The starting design is a nanobody directed at a DUF4314 domain-containing protein from Bacillales, and it meets the target with all three CDR loops and part of its framework. All structures and outcomes here are computed by a predictive model rather than measured, and real binding may differ.

Target sequence: MRVAKRISDEFKRKIEERKETFKSGARIVVVETIDDPTPLPKGLEGTVRFVDDIGSIHPIWDNGSTLAALLEDKIKLI

Starting nanobody, numbered sequentially along the chain: QVQLQESGGGLVQAGGSLRLSCAASGRTSSIYLMGWFRQAPGTEREFVAAIFIRSGTTYYADSVKGRFTISIDKAKNTVYLQMNSLKPEDTAVYYCAATAGRRGVGYFEYWGQGTQVTVSS

Binder Tyr59 lies against target Glu10, Phe11, Lys14 and Leu71, while binder Phe52 and Ser55 meet target Glu72. In CDR3, Arg102 forms salt bridges with target Asp36 and Asp73 and hydrogen bonds to the backbone of target Ala68. Each mutant is compared with the parent sequence, the best design up to that point. Substitutions are always in the binder.

The first mutant has isoleucine in place of Thr99 and proline in place of Val105, and gives a predicted gain. Ile99 keeps the contact with target Ile54, which binder Leu33 now also reaches, while Pro105 only grazes target Asp52. A less polar neighbor may suit Ile54, and proline may stiffen CDR3. Both substitutions enter the parent sequence.

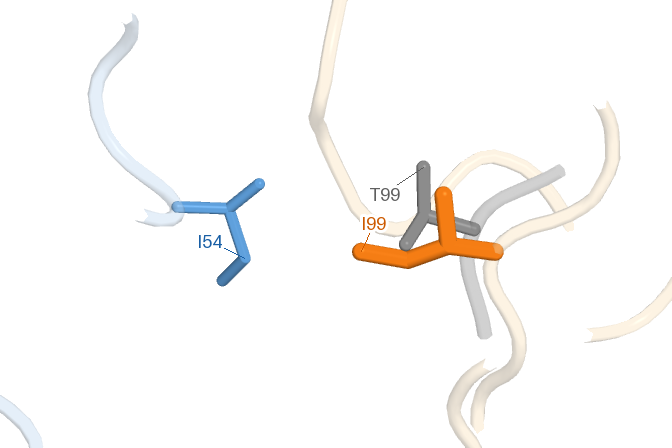
Isoleucine in place of Thr99 beside target Ile54, with the old side chain gray, the new one orange and target residues blue. Each close-up shows one of several predicted models, with close polar atoms joined by dashes; only those that persist from model to model count as bonds in the text.

Methionine in place of Tyr59, with histidine in place of Gly106, brings a large predicted loss. The model cannot place this mutant reliably, so its contacts are unknown. Methionine lacks the ring that lay against target Phe11 and Lys14, but either substitution could be responsible.

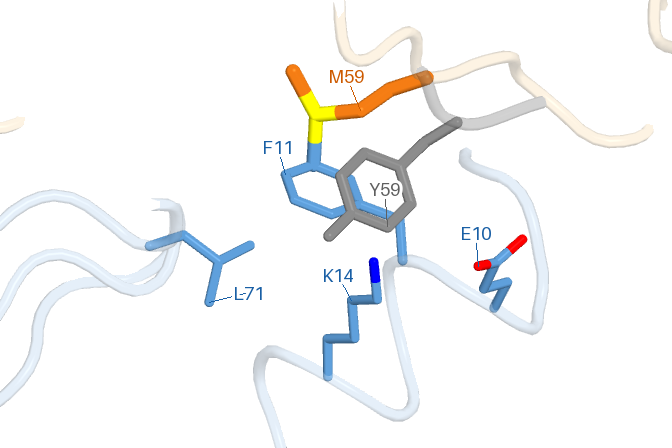
Methionine in place of Tyr59, with target Glu10, Phe11, Lys14 and Leu71.

With valine in place of Leu33 and alanine in place of Gly104, the predicted loss is large. Leucine touches target Phe11 and Ile54, whereas the shorter valine holds neither, and Ala104 remains only marginally in contact with target His58. Binder Asp62 also approaches target Asp9, a potentially repulsive pairing.

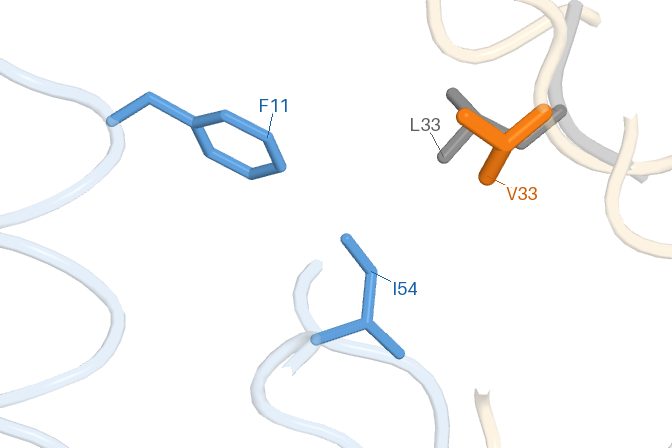
Valine in place of Leu33, with target Phe11 and Ile54.

Isoleucine in place of Ser55 and tryptophan in place of Phe108 produce a large predicted loss. Ile55 rests against target Glu72 without serine's hydrogen bonds, probably a poor exchange beside a carboxylate. Trp108 only brushes target Ile54, as phenylalanine did, and the nanobody shifts.

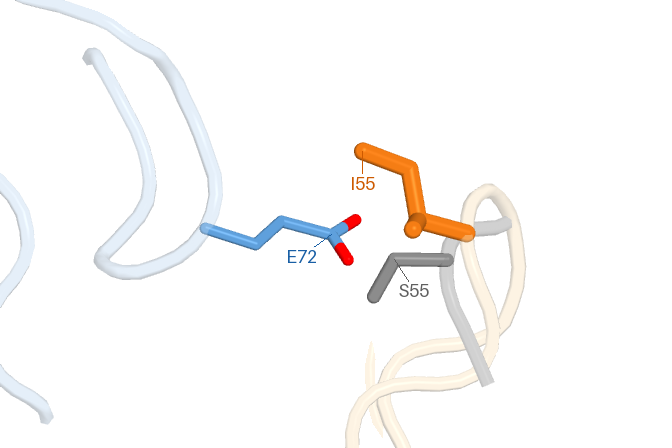
Isoleucine in place of Ser55, with target Glu72.

Combining tryptophan in place of Tyr59 with valine in place of Arg102 leads to a large predicted loss. In an altered pose, Trp59 exchanges target Leu71 for Ile7. Val102 touches target Ile54 and Leu70, but the salt bridges and the hydrogen bonds to target Ala68 are gone.

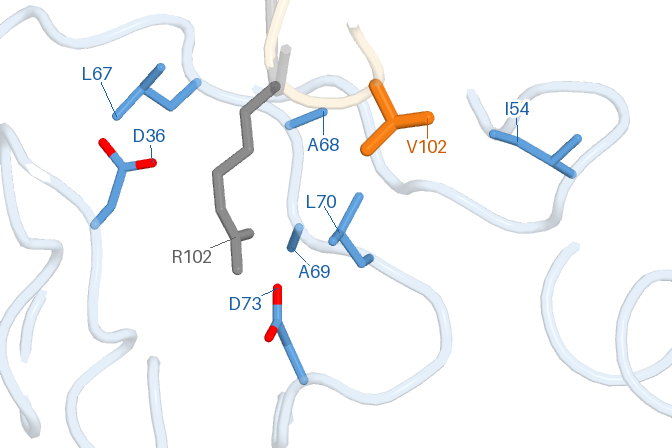
Valine in place of Arg102, with target Asp36, Ile54, Ala68, Leu70 and Asp73.

Tyrosine in place of Phe52, again with valine in place of Arg102, shows a large predicted loss. Tyr52 keeps target Leu71 and Glu72 and adds Leu70, while Val102 makes no lasting contact. Removing a positive charge from between the target's aspartates is the likelier cause.

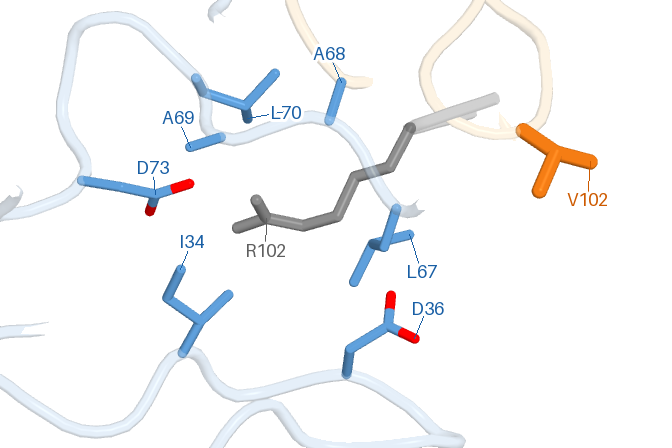
Valine in place of Arg102, with target Asp36, Ala68, Leu70 and Asp73.

When tyrosine in place of Phe52 accompanies leucine in place of Tyr59, a large predicted loss follows. Leu59 retains only target Phe11, and Tyr52 trades target Leu71 for Leu70. The nanobody moves and its framework Phe47 leaves target Asp9 and Phe11, suggesting that leucine covers too little of the target helix.

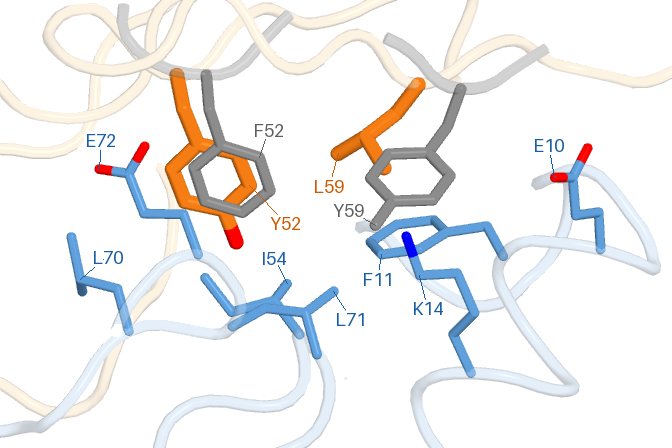
Tyrosine in place of Phe52 and leucine in place of Tyr59, with target Glu10, Phe11, Lys14 and Leu70 to Glu72.

Asparagine in place of Phe52, lysine in place of Arg54 and arginine in place of Ser55 together incur a large predicted loss. Asn52 hydrogen bonds to target Glu72 but gives up Leu71, and Lys54 loses the parent's salt bridge to target Asp73. Despite its charge, Arg55 merely leans on Glu72, without serine's hydrogen bonds, and the pose changes.

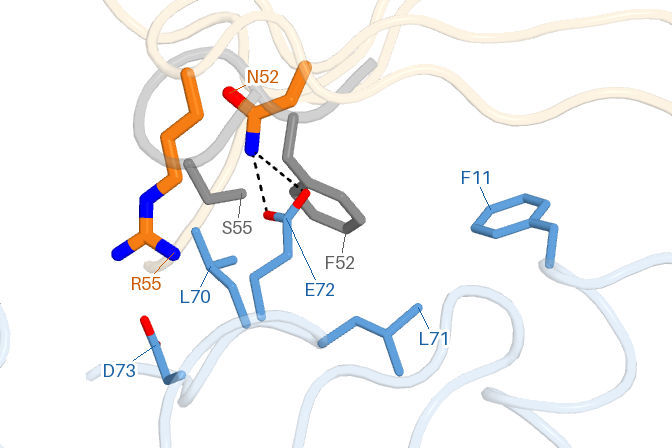
Asparagine in place of Phe52 and arginine in place of Ser55, with target Leu71, Glu72 and Asp73.

For tyrosine in place of Ser55 with phenylalanine in place of Tyr59, the result is a predicted loss. Phe59 keeps the same target neighbors as tyrosine, whereas Tyr55 touches target Glu72 without hydrogen bonding. This points toward the missing serine, although the hydroxyl of Tyr59 may also matter.

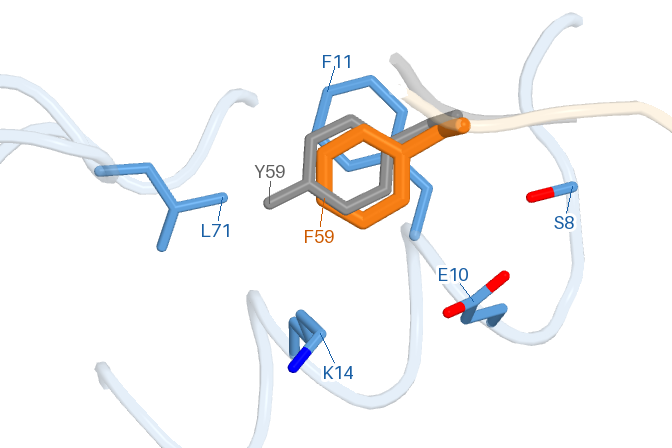
Phenylalanine in place of Tyr59, with target Glu10, Phe11, Lys14 and Leu71.

Proline in place of Tyr32 and methionine in place of Arg102 cause a large predicted loss, and no dependable pose emerges. Proline removes a ring that lay on target Leu70 and may distort CDR1, while methionine is long but cannot form salt bridges.

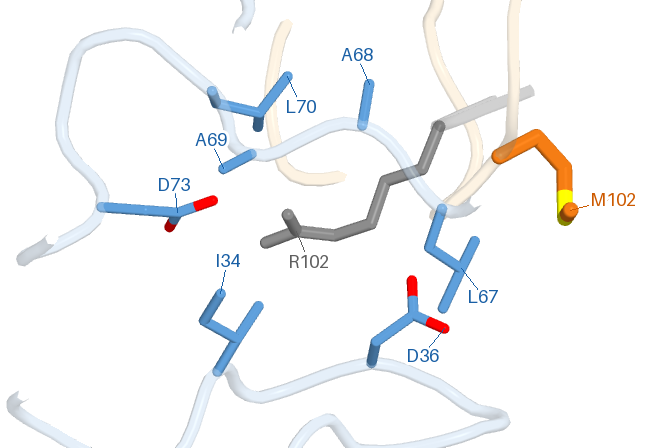
Methionine in place of Arg102, with target Asp36, Ala68, Leu70 and Asp73.

A mutant with isoleucine in place of Phe52 and phenylalanine in place of Tyr59 registers a large predicted loss. Ile52 loses target Leu71 and scarcely reaches Glu72, and in the displaced pose Phe59 holds only target Phe11. Since Phe59 kept its neighbors when paired with Tyr55, the missing ring at position 52 plausibly contributes.

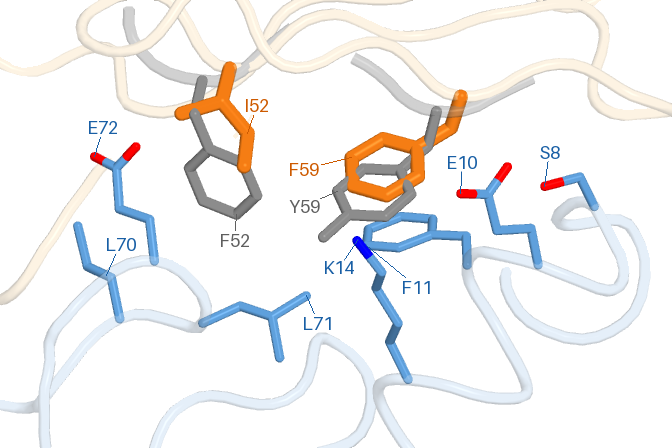
Isoleucine in place of Phe52 and phenylalanine in place of Tyr59, with target Phe11, Lys14, Leu71 and Glu72.

Proline in place of Phe52 plus serine in place of Arg54 yields a large predicted loss, with the nanobody's position left uncertain. CDR2 gives up both the ring that met target Leu71 and the charge that paired with target Asp73.

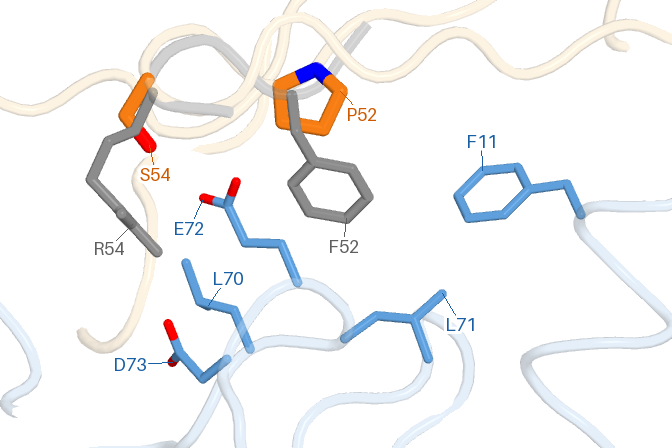
Proline in place of Phe52 and serine in place of Arg54, overlaid on the parent's pose, with target Leu71, Glu72 and Asp73.

Asparagine in place of Ala50, tyrosine in place of Phe52 and aspartate in place of Arg103 deliver a predicted gain. Asn50 reaches target Phe11 more fully than alanine, and Tyr52 adds target Leu70 to Leu71 and Glu72. Asp103 largely withdraws from target Leu67, which binder Arg102 now touches. Fuller coverage of these nonpolar residues may explain the gain, and all three substitutions are carried forward.

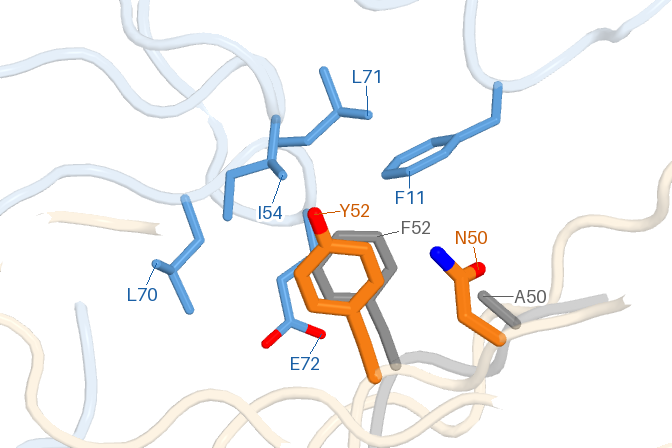
Asparagine in place of Ala50 and tyrosine in place of Phe52, with target Phe11, Leu70, Leu71 and Glu72.

Lysine in place of Arg54, aspartate in place of Tyr59 and asparagine in place of Arg102 amount to a large predicted loss, with no trustworthy pose. Arg54 makes little contact in this parent, so the likelier causes are an acid facing target Glu10 and the removal of Arg102's salt bridges.

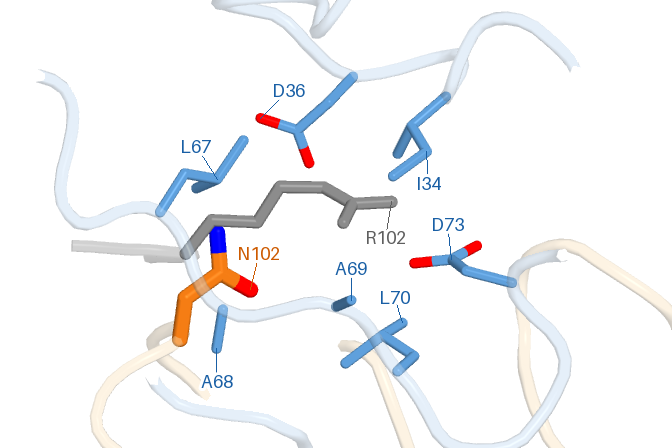
Asparagine in place of Arg102, with target Asp36, Leu67, Ala68 and Asp73.

Tryptophan in place of Tyr59, alongside histidine in place of Gly104, results in a predicted loss. His104 gains contact with target Ile54 and a hydrogen bond to target Ser56. However, Trp59 and binder Tyr52 both lose target Leu71, and binder Ser55 loses its backbone hydrogen bond to target Glu72, so the larger ring may unsettle CDR2.

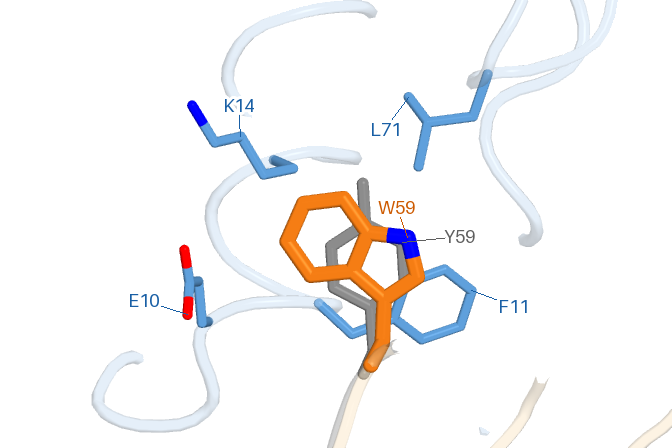
Tryptophan in place of Tyr59, with target Glu10, Phe11, Lys14 and Leu71.

With methionine in place of Tyr32 and phenylalanine in place of Gly106, there is a large predicted loss. Met32 keeps target Leu70, and Phe106 lies against target Asp52, Ile54, His58 and Ala68, where glycine made little contact. These contacts do not explain the outcome.

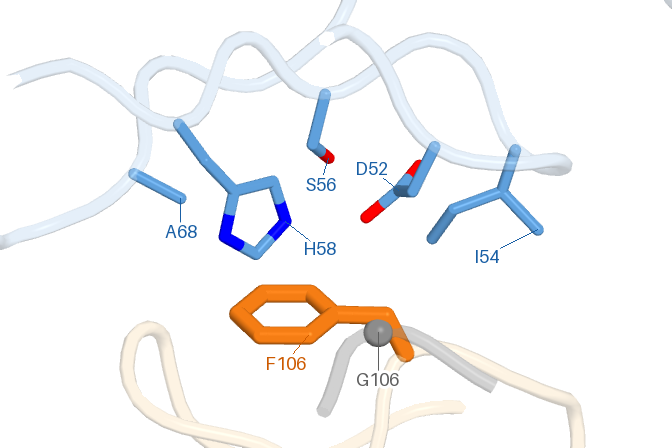
Phenylalanine in place of Gly106, with target Asp52, Ile54, His58 and Ala68.

Tyrosine in place of Asp103 and leucine in place of Gly104 provide a predicted gain. Tyr103 lies on target Thr66 and Leu67, a loop surface that may suit a ring better than a short acid, while Leu104 only skims target His58. Binder Tyr60 also gains backbone hydrogen bonds to target Glu10. Both substitutions join the parent sequence.

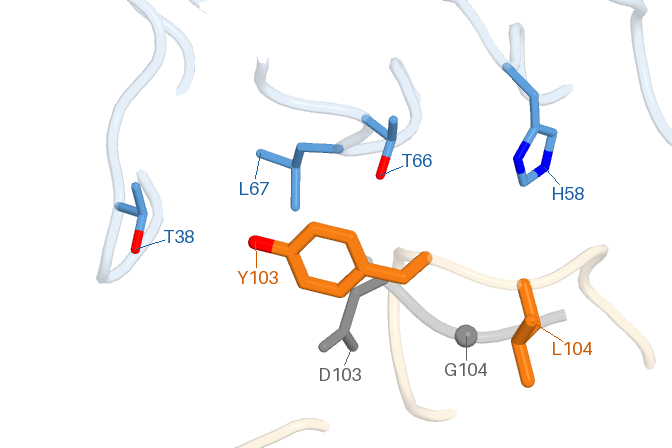
Tyrosine in place of Asp103 and leucine in place of Gly104, with target His58, Thr66 and Leu67.

Phenylalanine in place of Tyr32, asparagine in place of Leu33 and histidine in place of Gly106 leave the prediction essentially unchanged. Phe32 keeps target Leu70 but loses Ile54, and Asn33 lets go of target Phe11. His106 preserves the backbone hydrogen bond to target Asp52, touches target Ile54 and hydrogen bonds to target Ser56. These changes may offset one another, and the parent sequence is retained.

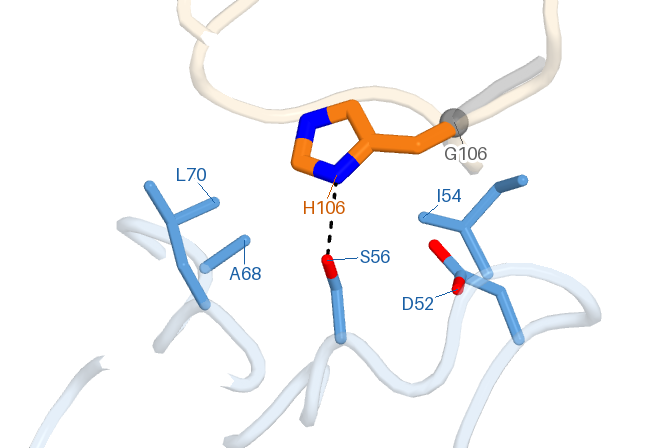
Histidine in place of Gly106, with target Asp52, Ile54 and Ser56.

The best design overall carries Asn50, Tyr52, Ile99, Tyr103, Leu104 and Pro105. It shows a large predicted gain over the start, and its interface is modelled with confidence.

Final sequence: QVQLQESGGGLVQAGGSLRLSCAASGRTSSIYLMGWFRQAPGTEREFVANIYIRSGTTYYADSVKGRFTISIDKAKNTVYLQMNSLKPEDTAVYYCAAIAGRYLPGYFEYWGQGTQVTVSS

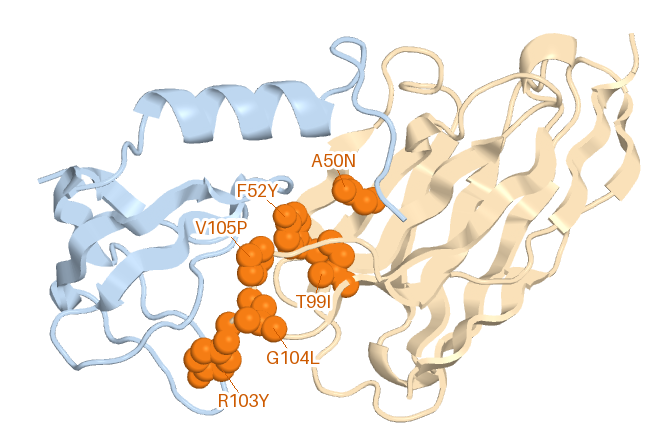
The whole final complex, with the target pale blue, the binder pale orange and side chains that differ from the start as orange spheres.

Because substitutions were always tested in combination, single-position preferences remain inferences. The predictions favor tyrosine at binder position 59, against target Glu10, Phe11, Lys14 and Leu71, and an aromatic ring at 52, beside target Leu71 and Glu72. They also favor serine at 55 to hydrogen bond with Glu72, and arginine at 102 to reach target Asp73 and the Ala68 backbone. Asn50 against target Phe11, nonpolar Ile99 against target Ile54 and aromatic Tyr103 over target Thr66 and Leu67 each accompany a predicted gain. The predictions disfavor replacing Tyr59, even with another ring, removing the ring at 52, adding bulk at 55, or exchanging Arg102 for a neutral residue.